Scientist: The starting design is a nanobody against a secreted protein from a Hypoxylaceae fungus.

Target: MLRLSNLKISLLGLSVSLPLAVNAADCFSTEWKFYGNVYDDAWSTRSSLCTNGANGVNCNSDNTFCAVSAGNVVATWEGSNKNDMFAQCWGALNNAINQCVYSNKPGGDYKYNGNTWTITVLAV

Starting nanobody: EVQLVESGGGQVETGGSLRLSCQASGSTSSVRNYAWFRQRPGKEREFVATILVKYGWATYGSSVKGRFTISRDNAKSTVYLQMNSLKPEDTAVYYCYALEKYSTSWGQGTQVTVSS

The predicted pose of the binder on its target:
């Protein structure tokens, strides 16, 4: 959503309204060192959390919180209703992983329309 | 910051049980999750279990799932690791860990030795 992948000229033209405040992930501020396959694990948690009915996803009885893990990575969602999660889930965790995990932060939150997705890296 | 002190380590026979405790002190209200890690002889530190403070949700490393349980007592600011059906491969130094938004904290570790 915030990526313009290869056009240098278009970056300047689109930066007029760069939405740093809108739909940006809020990364944990701690500098981090990763060991193991953190990046693949992060993407795996996204695929699991954002796929309705995926194995390993645990939700509370009120359907206001869901969590999944892979290796040293945990992905969570919280909101008013689980059915509201799926429309934005893939994009929300894409942003959190790219902005926070690939910046070597131990995770971050992405918030949209009363929903919060969180990625957490449990590293040494 | 948060300070963590582990206890409850010791020697136990294969098939036995042990409960580790981790006493947290300091600014504990900011902790997002607690975890246990372990370092087996000659190996790198590895994930054992974590518990998310807000919802109490827990997850486990594959080698301990079904045998170990992480839990937390909010009133005592204490995190526990109940270890059942212990195997010689569980011999390690066990470390308590706390993740805050701006900081991480580690305990000094407690030795668990599982004998044949």
């Amino acid at each position: 959503m915030l990526r313009l992948s290869n056009l240098k000229i278009s970056l300047l033209g689109l930066s007029v309204s760069l939405p740093l405040a809108v739909n940006a992930a809020d990364c944990f501020s701690t500098e981090w060192k990763f060991y193991g396959n953190v990046y693949d694990d992060a993407w795996s948690t996204r695929s699991s959390l954002c796929t309705n009915g995926a194995n390993g996803v645990n939700c509370n009885s009120d359907n206001t919180f869901c969590a999944v893990s892979a290796g040293n990575v945990v992905a969570t969602w919280e909101g008013s209703n689980k059915n509201d999660m799926f429309a934005q889930c893939w994009g929300a965790l894409n942003n959190a992983i790219n902005q926070c995990v690939y910046s070597n932060k131990p995770g971050g939150d992405y918030k949209y329309n009363g929903n919060t997705w969180t990625i957490t890296v449990l590293a040494v | 910051e948060v300070q963590l002190v582990e206890s409850g380590g010791g020697q136990v026979e294969t098939g036995g049980s042990l409960r580790l405790s981790c006493q947290a002190s300091g600014s504990t209200s900011s902790v997002r999750n607690y975890a246990w890690f372990r370092q087996r002889p000659g190996k790198e530190r590895e994930f054992v279990a974590t518990i998310l403070v807000k919802y109490g949700w827990a997850t486990y490393g594959s080698s301990v799932k079904g045998r170990f349980t992480i839990s937390r007592d909010n009133a005592k600011s204490t995190v526990y690791l109940q270890m059942n059906s212990l195997k010689p491969e569980d011999t390690a130094v066990y470390y308590c860990y706390a993740l805050e938004k701006y900081s991480t904290s580690w305990g000094q570790g407690t030795q668990v030795t599982v004998s044949s």

How does it sit, numbering each chain sequentially?

Colleague: CDR2 covers target strand residues including F65, S69 and E78. CDR1 and CDR3 reach the target's D26 to W32 stretch, while the framework rests against target L122 and V124. All structures and outcomes here are model predictions, unverified by measurement.

Scientist: The first candidate has Y to V at position 55 and S to Q at 103. Binder Y55 lies against target F65 and hydrogen-bonds to E78; S103 grazes target T30. Should it bind worse than the parent sequence?

Colleague: Yes, it is predicted to. V55 keeps target F65 but loses E78, Q103 makes only glancing contact, and binder T59 loses its hydrogen bond to target S69. Uncompensated losses may explain it.

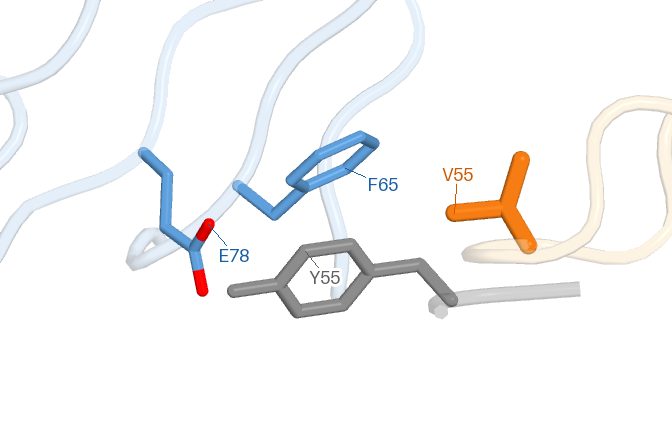
Y to V at binder position 55 near target F65 and E78, with the old side chain gray, the new orange and the target blue. In every panel, a dashed line is a polar contact in that particular model; the text follows the consensus of the predictions, so the two can differ.

Scientist: Take N to R at 33, Y to F at 55 and T to N at 59. Binder N33 skims target T120 and L122, and T59 bonds to target S69. Improvement or liability?

Colleague: A large predicted liability. R33 lies against target V74, T120 and L122, F55 leaves E78 for N58 to N60, and N59 bonds to G71's backbone. Charge on that largely nonpolar patch could be costly.

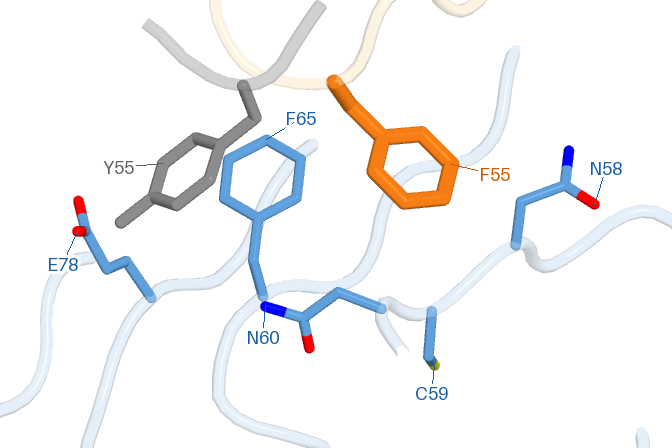
Y to F at 55, with target N58 to N60, F65 and E78.

Scientist: What about Y to M at 55 with W to K at 57? Binder W57 spans target F65, A67, V68 and V74. Weaker or stronger?

Colleague: Much weaker, the model suggests, with no reliable placement of the binder. Lysine is probably a poor substitute for a broad ring on that hydrophobic surface.

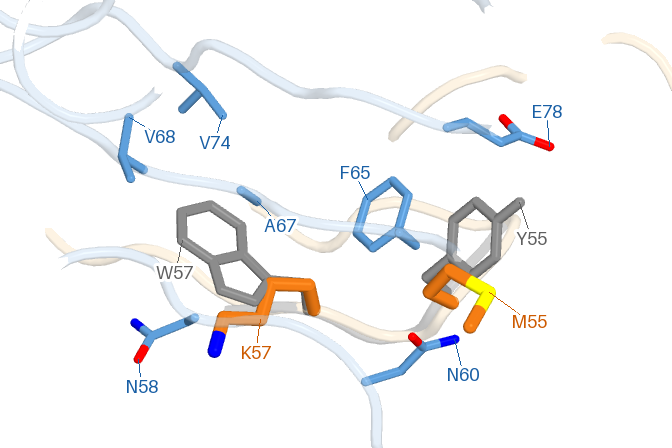
W to K at 57 and Y to M at 55, near target F65, A67, V74 and E78.

Scientist: Next come Y to G at 55, T to V at 59 and L to Y at 99. Binder L99, in CDR3, brushes target P106 and T120. Help or hurt?

Colleague: They hurt in the prediction. G55 scarcely reaches target F65, Y99 only grazes W32, and V59 meets L122. Valine cannot keep the bond to target S69, which may contribute.

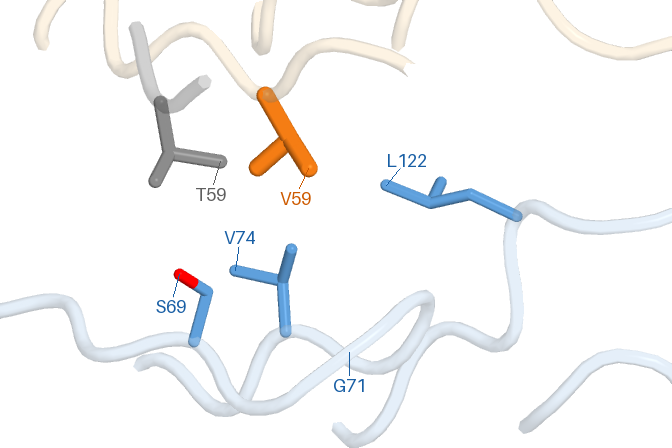
T to V at 59, with target S69, G71, V74 and L122.

Scientist: Does Y to G at 55 compromise recognition when paired with T to S at 104, where the threonine lightly touches target W32?

Colleague: Yes, predicted recognition suffers. G55 again gives up the ring's contacts, and S104 merely brushes target T30, perhaps too little compensation.

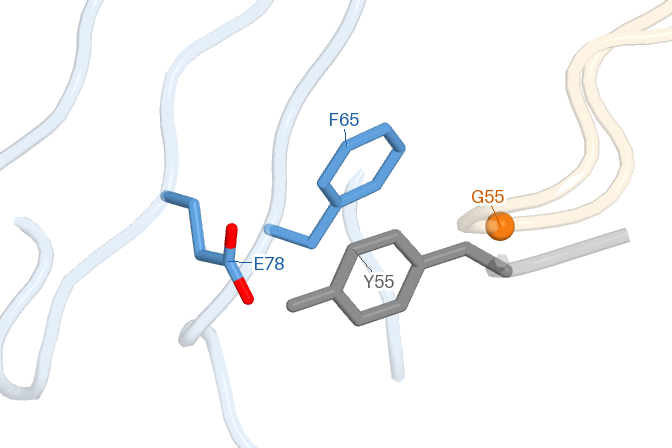
Y to G at 55, with target F65 and E78.

Scientist: Consider A to T at 58, which has no lasting target contact, and T to D at 104. Gain, loss or neutral?

Colleague: A computed loss. T58 stays clear of the target, while D104 hydrogen-bonds to target T30 and W32. Those added contacts leave the result unexplained.

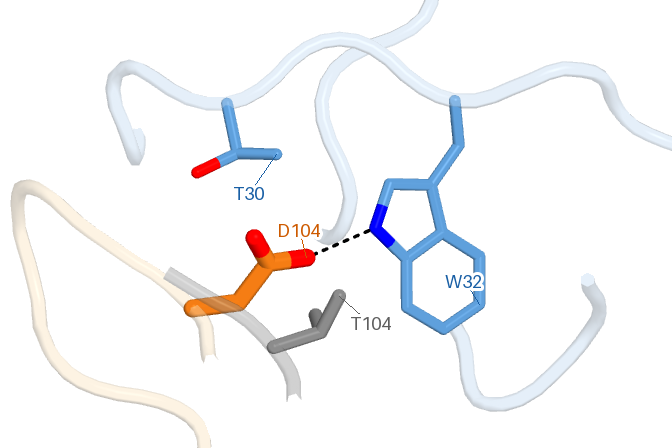
T to D at 104, with target T30 and W32.

Scientist: Now Y to R at 55, L to Y at 99 and K to R at 101. Binder K101 forms a salt bridge with target D26 and pairs backbones with S29. Should binding be worse?

Colleague: Yes, far worse by prediction. The model finds no dependable arrangement, so I cannot single out a mutation.

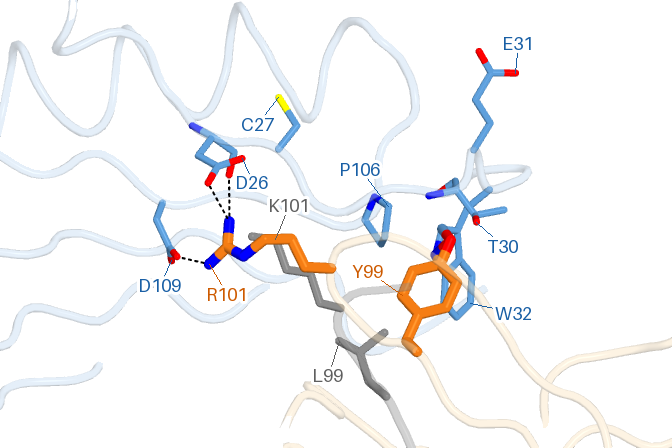
K to R at 101 and L to Y at 99, near target D26, W32, P106 and D109.

Scientist: Are Y to D at 55, beside target F65 and E78, and S to M at 103, near target T30, an improvement or a liability?

Colleague: A severe predicted liability, again without a trustworthy pose. Aspartate might repel target E78, though methionine's part is unknown.

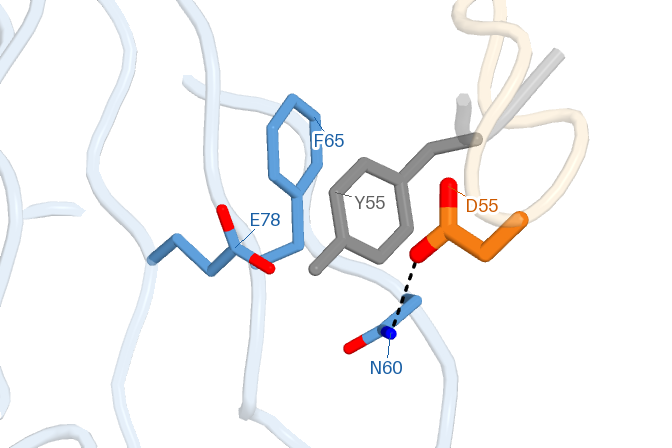
Y to D at 55, with target N60, F65 and E78.

Scientist: This candidate has R to K at 32, L to F at 52 and Y to T at 55. Binder R32 contacts target F28 and bridges to D109; L52 skims target F65 and T76. Weaker or stronger?

Colleague: Weaker, as modelled. F52 reaches target V74, but T55 loses E78 and K32 loses D109. Lysine's shorter reach may matter.

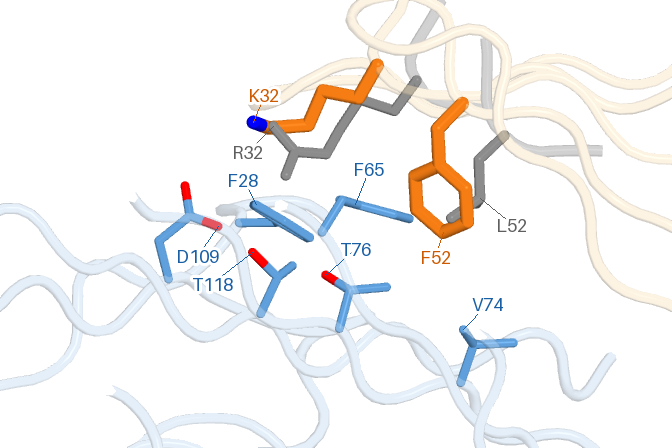
R to K at 32 and L to F at 52, near target F28, V74 and D109.

Scientist: Suppose R to K at 32 comes with T to V at 50 and T to R at 59. Binder T50 rests against target L122. Help or hurt?

Colleague: They are expected to hurt. V50 keeps target L122, and R59 trades S69 for G71, N72 and L122. The bridge to target D109 disappears again, and binder K101 nears the like-charged target K111; either could cost.

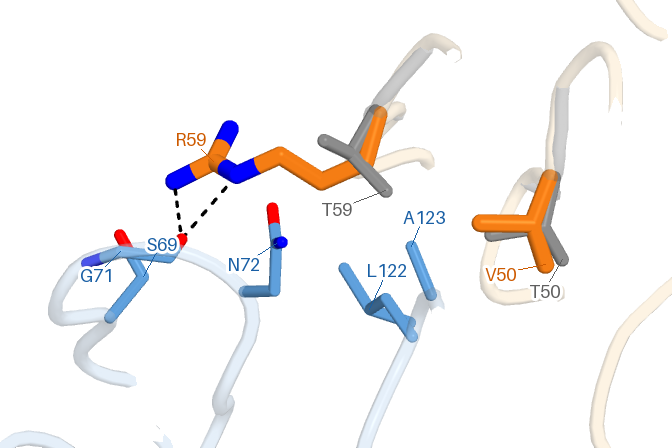
T to R at 59 and T to V at 50 near target S69, G71 and L122, with the old binder overlaid on the new pose.

Scientist: Do Y to F at 55, L to F at 99 and S to G at 103 compromise recognition? The latter two sites touch the target only lightly.

Colleague: No, predicted recognition improves, and this becomes the parent sequence. F55 contacts target F65 and E78 without the hydrogen bond, and G103 has no steady partner. F99 settles against target F28, P106 and T120, plausibly filling space leucine left open.

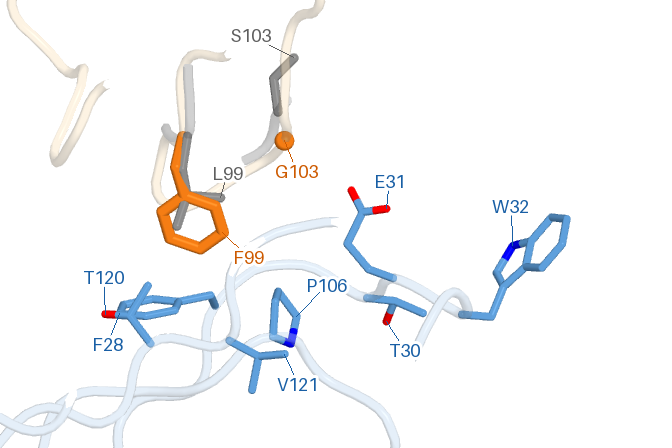
L to F at 99 and S to G at 103, near target F28, T30, P106 and T120.

Scientist: From there, take F to L at 55, T to S at 59 and K to R at 101. Binder K101 now also touches target F28. Gain, loss or neutral?

Colleague: A predicted loss. L55 drops target E78, but S59 still bonds to S69, and R101 bridges to both D26 and D109. The contacts offer no clear explanation.

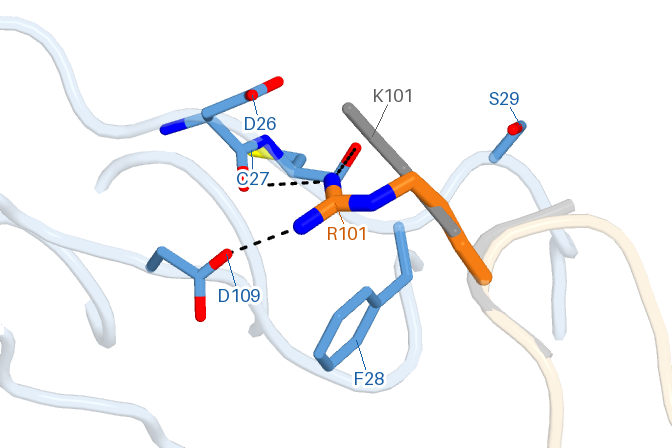
K to R at 101, with target D26 to S29 and D109.

Scientist: Should E to Q at 100, Y to D at 102 and T to D at 104 bind worse? Of these, only Y102 touches the target, faintly at S29.

Colleague: Yes, much worse in the model. D102 hydrogen-bonds to target S29 and the others remain unengaged, so direct contacts don't account for it.

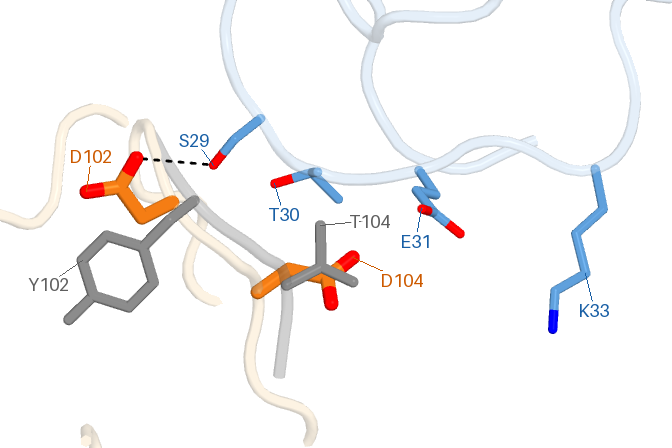
Y to D at 102 and T to D at 104, near target S29 to E31 and K33.

Scientist: How about F to W at 99, against target F28, P106 and T120, with Y to E at 102? Improvement or liability?

Colleague: A predicted liability. W99 keeps the same partners, and E102 only grazes target S29. The larger ring may fit less well, but it isn't tested alone.

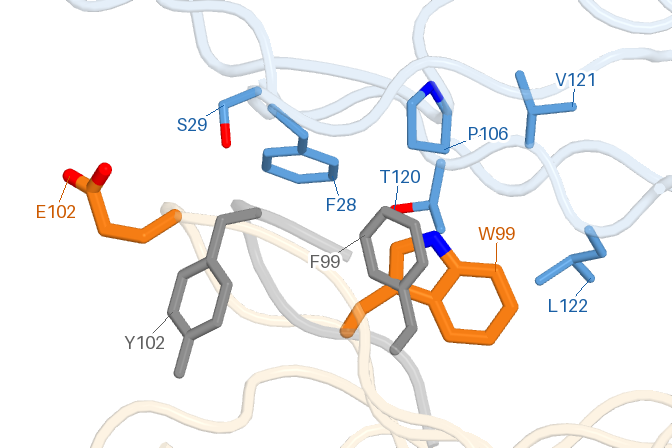
F to W at 99 and Y to E at 102, near target F28, S29, P106 and T120.

Scientist: Then N to Y at 33, F to G at 55 and Y to D at 102. Binder N33 still skims target T120 and L122, and F55 covers F65 and E78. Weaker or stronger?

Colleague: Stronger by prediction, making this the parent sequence. Y33 lies across target T120 and L122 and hydrogen-bonds to A123's backbone, while D102 bonds to S29. G55 hardly contacts anything. Since the glycine and aspartate also appear in losing candidates, I suspect the tyrosine, without proof.

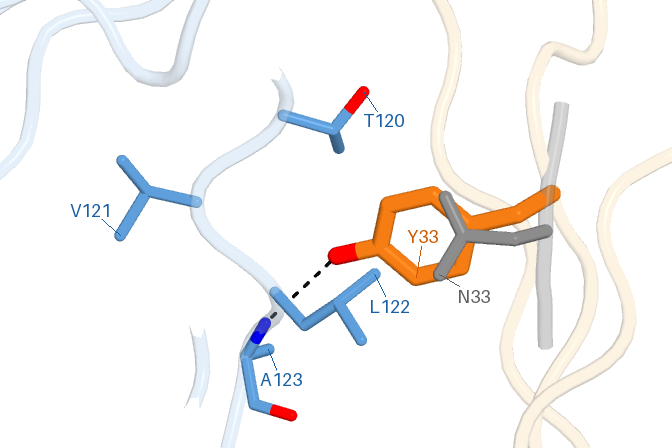
N to Y at 33, with target T120 to A123.

Scientist: Do R to G at 32, G to Y at 55 and G to P at 103 help or hurt? Binder R32 holds target F28 and D109, and G103's backbone now bonds to target T30.

Colleague: They hurt badly in the prediction. Y55 regains target F65, but G32 and P103 lose their contacts, and binder K101 loses its backbone pairing with target S29. Proline may distort CDR3, compounding the arginine's removal.

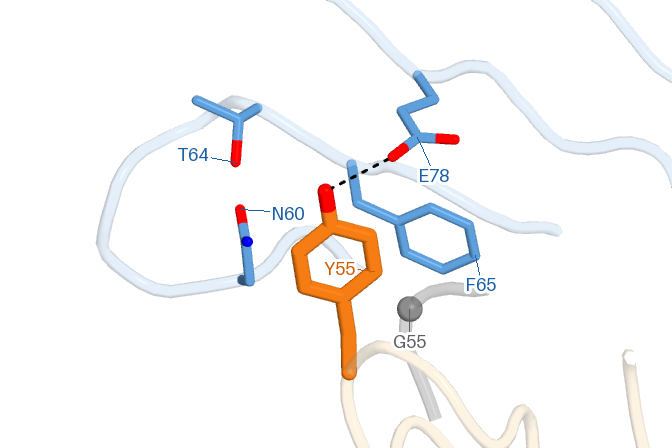
G to Y at 55, with target N60, T64, F65 and E78.

Scientist: Do Y to R at 33 and K to F at 54 compromise recognition? Binder Y33 holds target T120, L122 and A123, and K54 bridges to target E78.

Colleague: Yes, predicted recognition falls sharply, and no convincing pose emerges. Removing both a ring and a salt bridge probably costs too much.

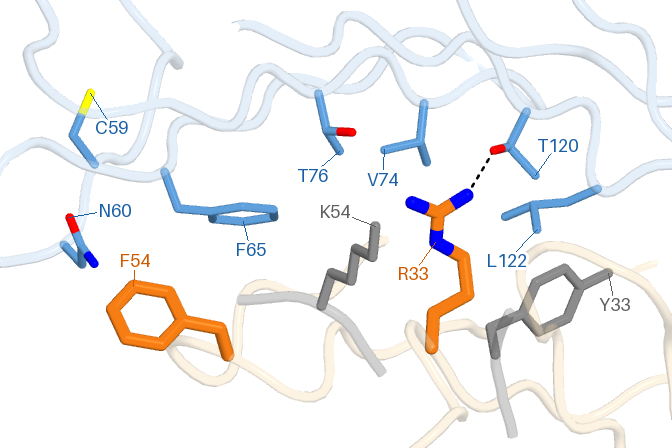
Y to R at 33 and K to F at 54, near target F65, T120 and L122.

Scientist: Take V to T at 53 and T to D at 104, neither in steady contact with the target. Gain, loss or neutral?

Colleague: A predicted gain, so both are kept. T53 remains unengaged, while D104 rests against target T30. That aspartate also appears in losing candidates, so its value may depend on context, or the threonine may help indirectly.

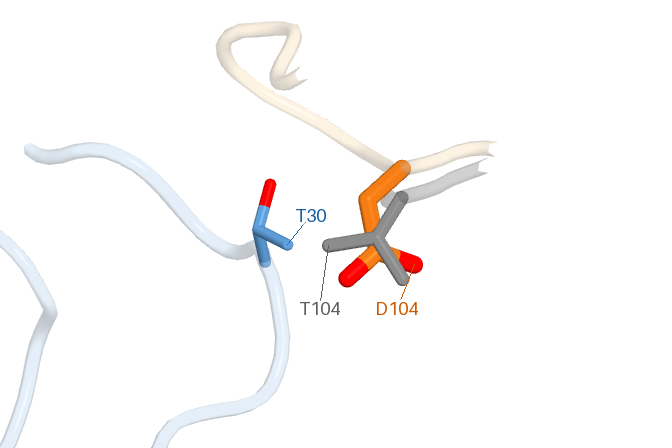
T to D at 104, with target T30.

Scientist: Which design comes out best overall?

Colleague: That last candidate, predicted to bind far better than the start, with a confidently modelled interface. It carries the new residues Y33, T53, G55, F99, D102, G103 and D104.

Final nanobody: EVQLVESGGGQVETGGSLRLSCQASGSTSSVRYYAWFRQRPGKEREFVATILTKGGWATYGSSVKGRFTISRDNAKSTVYLQMNSLKPEDTAVYYCYAFEKDGDSWGQGTQVTVSS

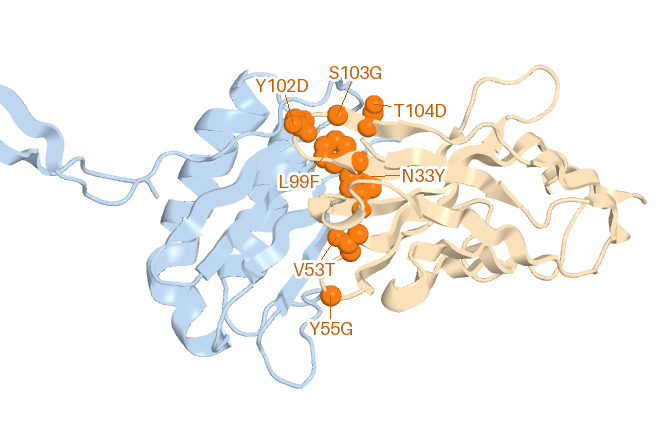
The final complex, with the target pale blue, the binder pale orange and changed side chains as orange spheres.

Scientist: What does this target want from a binder?

Colleague: The predictions favor aromatic rings on its nonpolar patches: binder Y33 on target T120 and L122, W57 on A67 and V74, and F99 on F28 and P106. Binder F37 and F47 cover target V124. Positive side chains meet its acids: binder R32 with target D109, K54 with E78 and K101 with D26. CDR3 forms backbone hydrogen bonds with target S29 and T30, with glycine at binder position 103.

They disfavor charge at binder positions 33, 55 and 57, proline at 103, and replacing R32 or T59, although position 55 can do without a ring. Every candidate combines mutations, so these preferences remain inferences, and extra contacts alone do not guarantee better predicted binding.